The starting design was a 120-residue nanobody modelled against the flagellar biosynthesis protein FliS from Rhodobacterales, with CDR2 and CDR3 lying on a mostly helical surface.

Target sequence: MRDKPMNELSPQMIYKRTQATAVPELNDVHDLIYVTLKELHRSLAVLNEKPTFGSDVHNNHSSRALTALYVLQVSLDFDRGGEIATNLFKLYEYCRSQLVGLSTRDESADISTSLTIITELLDAWKRIK

Starting nanobody: QVQLQESGGGLVQAGGSLRLSCAASGRTISELSVAWFRQTPGKEREFVAAILRVLGLTLYADSVKGRLTISRGNAKNTVSLQMNVLKPDDTAVYYCAASELLLLLDYDYWGQGTQVTVSS

Structure prediction before any mutation:
């Protein structure tokens, strides 16, 4: 169906080119973002199982998730990506705020919504190629 | 089970305005991501605008940016599409569609459509 807004997205319009490629290569940008989303998804899945606060598992996956979010956010190209890039930034910021809440033992922190957001985004990214 | 009903279509002169509404029954509209599509005879259905379940984020097709505004009215359980500075090219059947997904990647529910006709 060509009635899905996410099917018309281009990684090269949404995310900045890496310094490793002087010429735009769709596969490099797509692969970088895809791997980063997979790492974020993995860490959110682990954190969603509520590992003991302060444990190595909790701390390692919290750090990995925050790092992945940082990479995703700084990689956005707001000039070329426009509204899509702005929306993605807001989604990543929401996820980051929930991770910070988890680290400060905020009972209202919700990792499950963040996991769902990243799962749906990862699925969309697979379809774009 | 969710049912969607569009309203607000009609005949308007170029440069005019219309407000389309998509009413939901069976579910609370804030639990859904909602999009508007339009279709003219002989052409593929075209995305117009969306308001996502997550954070109320909005998206617009390039062809309508600055002229159309999508909003959610939780009290009336509706999503509205305010259409300004209408052009003959905006003539189409407008459909609302909805999804339980946060990001509106697939559309589970569709309305019957409402005709918008813009005369020059």
């Amino acid at each position: 169906m060509r009635d899905k807004p996410m099917n018309e997205l281009s990684p090269q319009m949404i995310y900045k080119r890496t310094q490793a490629t002087a010429v735009p290569e769709l596969n490099d940008v797509h692969d970088l973002i895809y791997v980063t989303l997979k790492e974020l998804h993995r860490s959110l899945a682990v954190l969603n199982e509520k590992p003991t606060f302060g444990s190595d598992v909790h701390n390692n996956h919290s750090s990995r998730a925050l790092t992945a979010l940082y990479v995703l956010q700084v990689s956005l190209d707001f000039d070329r990506g426009g509204e899509i890039a702005t929306n993605l930034f807001k989604l990543y910021e929401y996820c980051r705020s929930q991770l910070v809440g988890l680290s400060t033992r905020d009972e209202s922190a919700d990792i499950s919504t963040s996991l769902t957001i990243i799962t749906e985004l990862l699925d969309a990214w697979k379809r774009i190629k | 089970q969710v049912q969607l009903q569009e309203s607000g279509g009609g005949l308007v002169q170029a440069g005019g305005s219309l407000r389309l509404s998509c009413a939901a029954s069976g579910r609370t509209i804030s639990e859904l991501s909602v999009a508007w599509f339009r279709q003219t005879p002989g052409k593929e259905r075209e995305f117009v605008a969306a308001i996502l379940r997550v954070l109320g984020l909005t998206l617009y097709a390039d062809s309508v940016k600055g002229r159309l505004t999508i909003s959610r009215g939780n009290a009336k359980n509706t999503v509205s599409l305010q259409m300004n500075v209408l052009k003959p090219d905006d003539t189409a059947v407008y459909y609302c569609a909805a999804s339980e997904l946060l990001l509106l990647l697939d559309y589970d529910y569709w309305g019957q459509g409402t005709q918008v006709t813009v005369s020059s």

Numbering runs sequentially along each chain, without an antibody scheme. In CDR2, V54, L55, L57 and L59 covered a patch that included target I84, N87, L91, Y94 and I117. In CDR3, L101, L102, L103 and L105 gathered around target E120, while D106 formed salt bridges with target K4 and R127. Framework residues F37, E44 and F47 met the target's N-terminal segment.

All structures and binding outcomes here were computed, and none was checked by experiment. Each trial was built on and compared with the best design so far, called the reference.

## Trial 1: T58S/D106T

The predicted effect of T58S/D106T was a decrease in binding. Binder T58 had made a backbone hydrogen bond to target N87, and binder D106 had paired with target K4 and R127. Threonine cannot replace that negative charge, which may have mattered, but the variant had no reliable pose and neither substitution was tested alone.

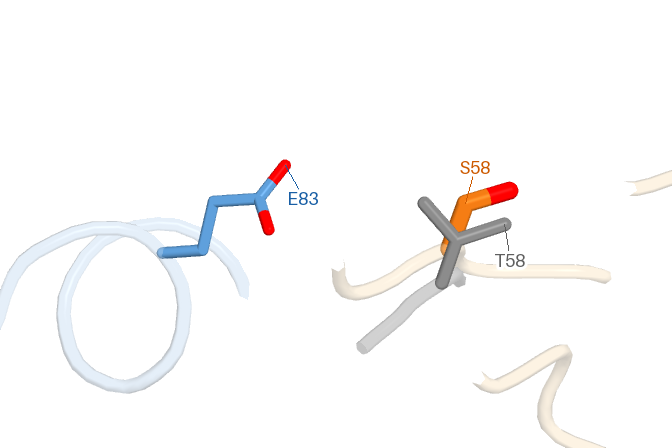
T58S near target E83, with the old side chain in gray, the new one in orange and the target in blue. In every panel, a dashed line is a polar contact in that particular model; the discussion ignores those that don't recur across predictions.

## Trial 2: L52F

Applied to the reference, L52F was predicted to favor binding, and it was carried forward. In CDR2, L52 had made no steady target contact, and the phenylalanine only grazed target N87. The larger ring may have filled space or supported the loop, though so light a contact explained little.

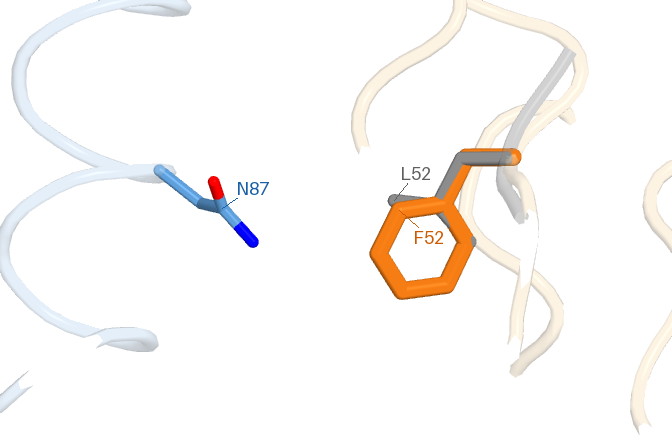
L52F beside target N87.

## Trial 3: L57Q

Due to L57Q, the modelled interaction was undermined. The CDR2 leucine had rested against target N87, K90 and L91. Glutamine still reached N87 and L91 and added a hydrogen bond to the N87 backbone, but it lost K90, and binder L105 came away from target E120. The hydrogen bond apparently did not repay the loss of nonpolar packing.

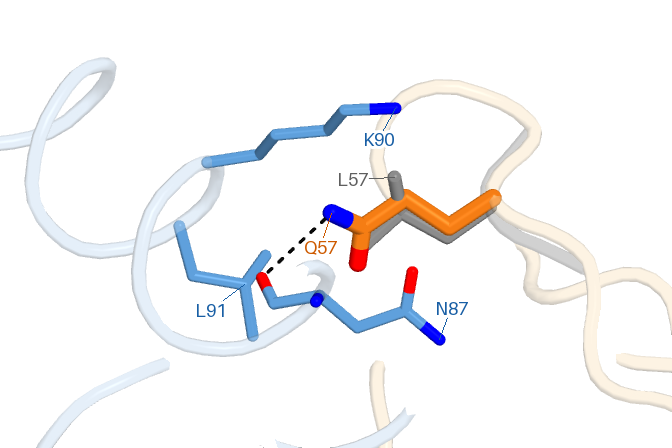
L57Q with target N87, K90 and L91.

## Trial 4: L57I

With L57I, the nanobody was predicted to be a far poorer binder than the reference. It could not be placed confidently, so the fate of the contacts with target N87, K90 and L91 was unknown. Isoleucine is also hydrophobic but branches closer to the backbone, which suggested that this site was sensitive to shape.

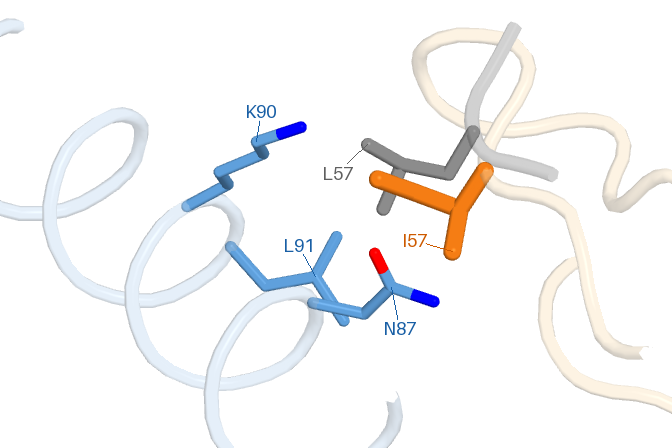
L57I with target N87, K90 and L91.

## Trial 5: L59N

For L59N, there was essentially no computed change in binding, and the leucine stayed. In the reference, this CDR2 residue lay against target E83 and I84. Asparagine kept E83, lost I84 and hydrogen-bonded to the backbone of target M6, while binder K65 lost a salt bridge to E83. The gain and losses may have roughly cancelled.

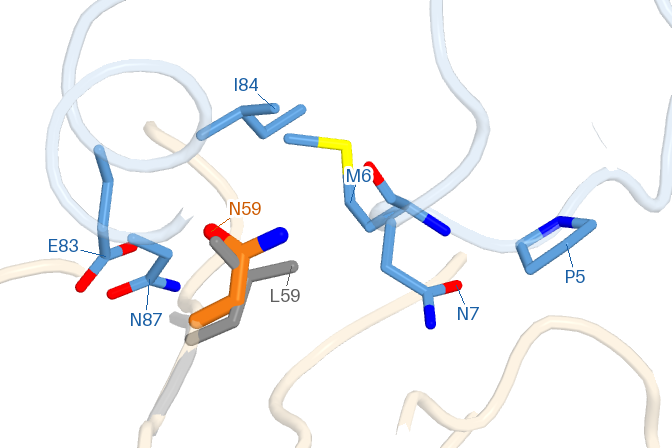
L59N among target P5, M6, N7, E83, I84 and N87.

## Trial 6: L101R/L104G

Introduced into the reference, L101R/L104G favored predicted binding, and both CDR3 substitutions were carried forward. Arginine kept the leucine's contact with target E120 and added a salt bridge to target D123, although it sat near the like charge of target R127. Binder L104 had only brushed target P5, and glycine made no steady contact. Binder L102 and L105 both lost their packing against E120.

The salt bridge could have helped, as could removing a little-used leucine and freeing the loop backbone. This trial could not separate the two.

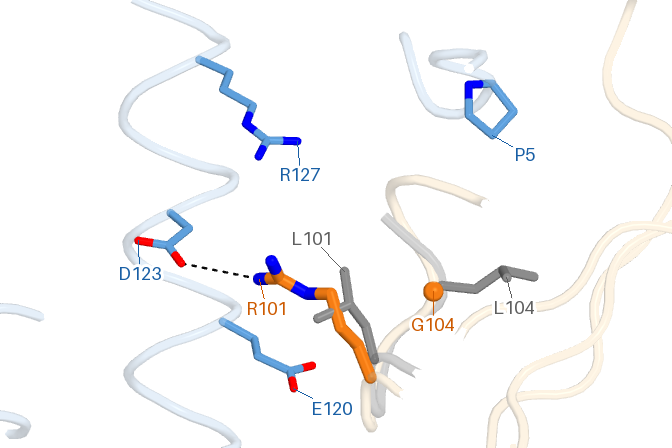
L101R/L104G with target P5, E120, D123 and R127.

## Trial 7: D108Y

D108Y left the modelled interaction about as strong as before and was not kept. The CDR3 aspartate had no steady partner, whereas tyrosine lay against target R2. That residue sits in a loop at the chain's end, where an extra contact may be worth little.

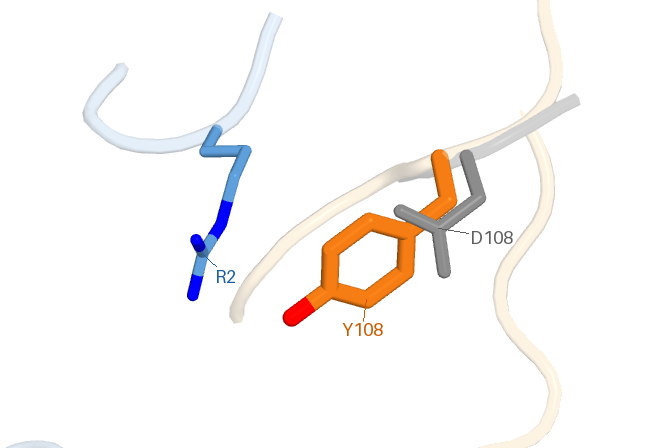
D108Y beside target R2.

## Trial 8: L103G

L103G gave a design expected to bind more poorly than the reference. The CDR3 leucine had packed against target L91 and L121. Glycine preserved the backbone hydrogen bond to target E120 but had no side chain to cover that hydrophobic patch, a likely cause of the decline. Binder R101 also lost its salt bridge to target D123, while binder L102 regained packing against E120.

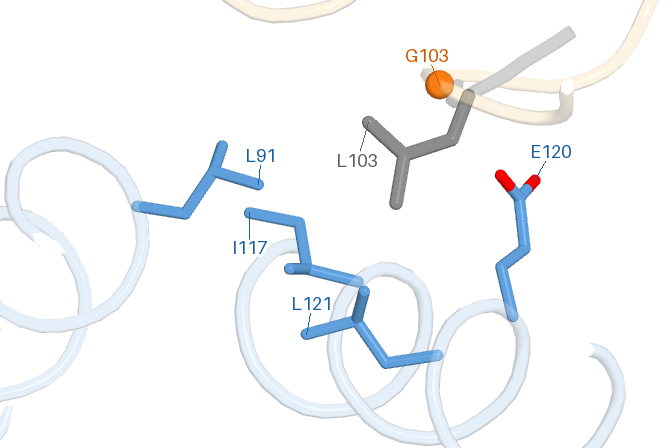
L103G with target L91, I117, E120 and L121.

## Trial 9: R101Q

The predicted effect of R101Q was an increase in binding, making this the new reference. Glutamine stayed against target E120, giving up the salt bridge to target D123 but also removing the positive charge near target R127. Binder L105 recovered its E120 contact. A neutral polar side chain seemed to suit this mix of charges better, even at the price of an ion pair.

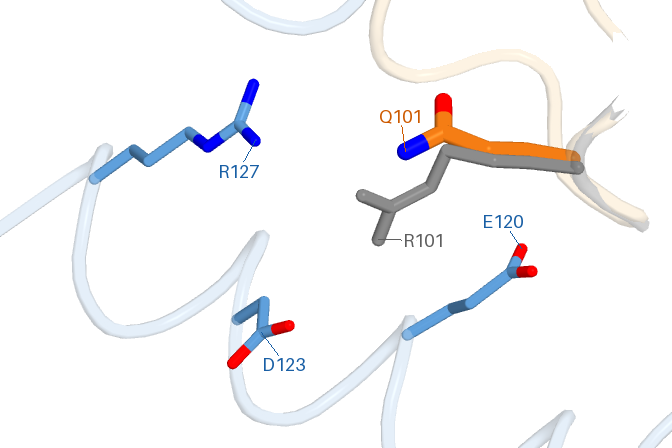
R101Q with target E120, D123 and R127.

## Trial 10: T28S/Q101R

Applied to the reference, T28S/Q101R disfavored binding in the model. Position 28 in CDR1 made no steady target contact with either side chain. The restored arginine kept target E120 and again approached target R127, this time without bridging to D123. Binder L105 lost E120 and binder D106 lost its salt bridge to target K4, although binder F52 and L59 picked up target M6. The previous trial made arginine the likelier culprit, without clearing T28S.

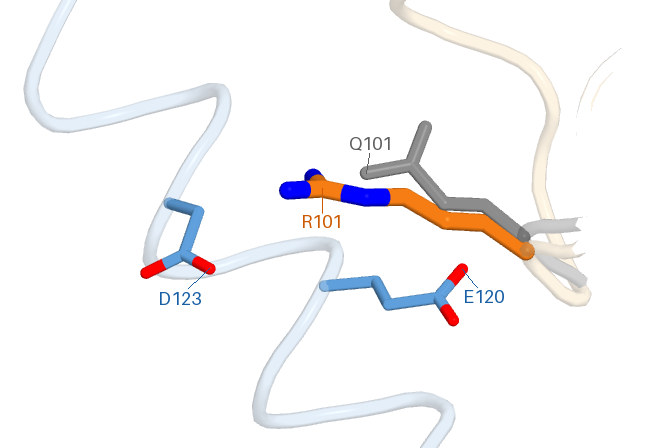
Q101R with target E120 and D123.

## Trial 11: L57F/L105M

Due to L57F/L105M, the predicted interaction was severely weakened. Binder L57 had contacted target N87, K90 and L91, and binder L105 had contacted target E120, D123 and A124. No trustworthy pose emerged for the variant. A poor fit of the bulky ring would agree with the other results at position 57, but the methionine could also have contributed.

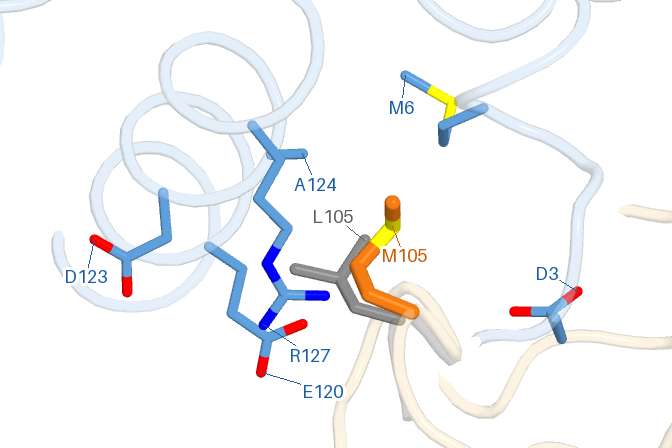
L105M among target D3, M6, E120, D123, A124 and R127.

## Trial 12: L103F

With L103F, the nanobody was expected to bind far more poorly than the reference. Phenylalanine still touched target E120 and L121 and reached I117, but it lost target L91 and the backbone hydrogen bond to E120. Its neighbors shifted too: binder L102 gained packing against I117 and E120, and binder L105 exchanged E120 for target M6. Taken with L103G, this suggested a site sized for leucine, which glycine left empty and phenylalanine crowded.

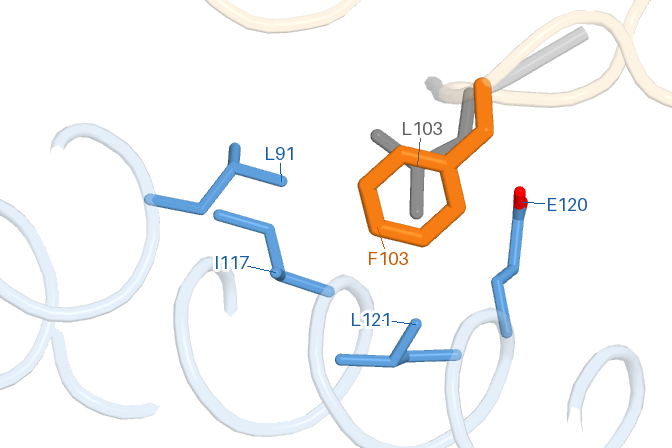
L103F with target L91, I117, E120 and L121.

## Trial 13: L105G

The computed change for L105G was a large decrease in binding. The CDR3 leucine had covered target E120, D123 and A124, whereas glycine only skimmed target P5. Binder D106 also lost its salt bridge to target K4, while binder L102 gained packing against E120. Lost packing or a looser loop could have been responsible, at least in this sequence background.

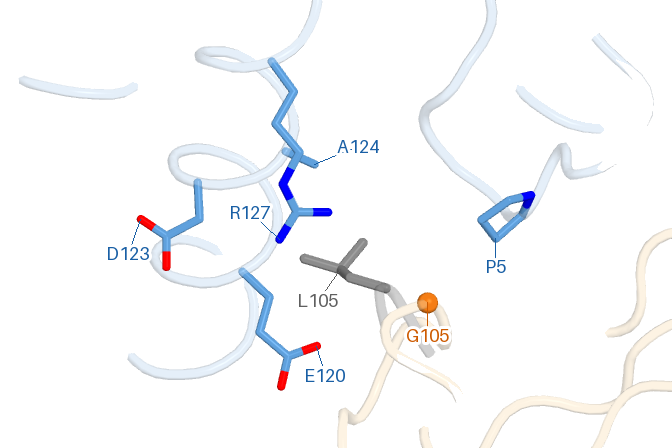
L105G with target P5, E120, D123, A124 and R127.

## Trial 14: D108Y

Applied to the reference that now carried Q101, D108Y was again predicted to be about neutral and was not kept. Where aspartate had made no steady contact, tyrosine both touched and hydrogen-bonded to target R2. Even this closer engagement of the target's N-terminus seemed to add little.

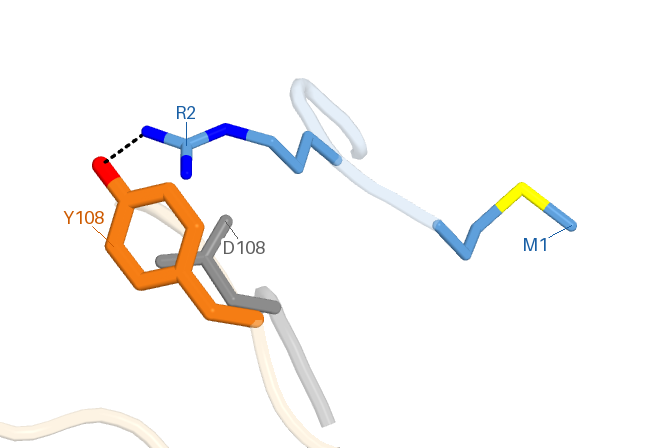
D108Y beside target M1 and R2.

## Trial 15: R53Q/L105G

With R53Q/L105G, the predicted strength of the interaction was essentially undisturbed, and the reference stayed. Neither arginine nor glutamine at CDR2 position 53 made steady target contact. Binder G105 again gave up target E120, D123 and A124, and only grazed target K4.

Since L105G alone had been so costly, R53Q may have compensated indirectly, or the predictions for this loop may have been variable. The contacts did not explain the difference.

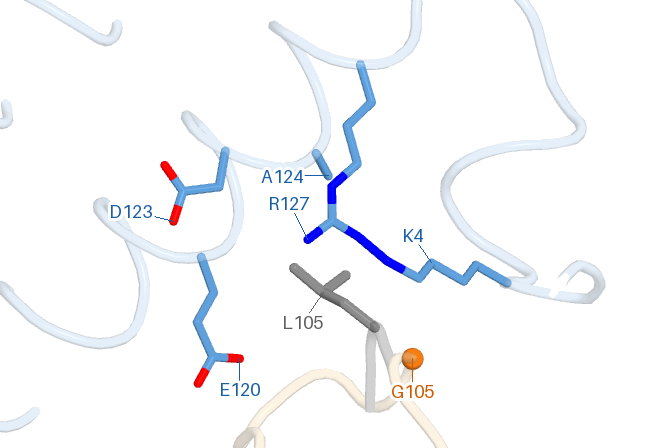
L105G with target K4, E120, D123, A124 and R127.

## The final design

The best design carried L52F/L101Q/L104G relative to the start. It had a confidently modelled interface and was predicted to bind far better than the starting nanobody.

Final sequence: QVQLQESGGGLVQAGGSLRLSCAASGRTISELSVAWFRQTPGKEREFVAAIFRVLGLTLYADSVKGRLTISRGNAKNTVSLQMNVLKPDDTAVYYCAASEQLLGLDYDYWGQGTQVTVSS

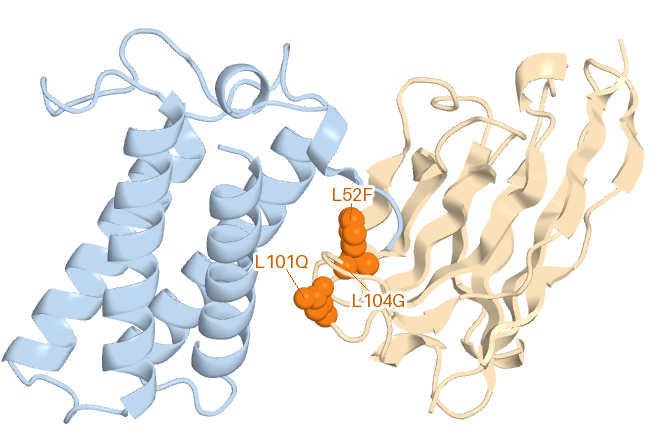
The final complex, with the target in pale blue, the binder in pale orange and the side chains that differ from the start as orange spheres.

The predictions for this target favored well-fitted aliphatic side chains on its helices: leucine at binder position 57 against target N87, K90 and L91, and leucine at 103 against target L91 and L121, with its backbone bonded to E120. Leucine was also the safer choice at binder 105, over target D123 and A124, although its loss was tolerated alongside R53Q.

Around that core, they favored phenylalanine at binder 52 and neutral glutamine over arginine at 101. Glycine at 104 and the salt-bridging aspartate at 106 belonged to the preferred design, but each was tested only in a paired substitution. Extra contacts with target R2 brought no predicted gain. The things to avoid were a polar or differently branched residue at binder 57, a much smaller or larger one at 103, and a positive charge beside target R127.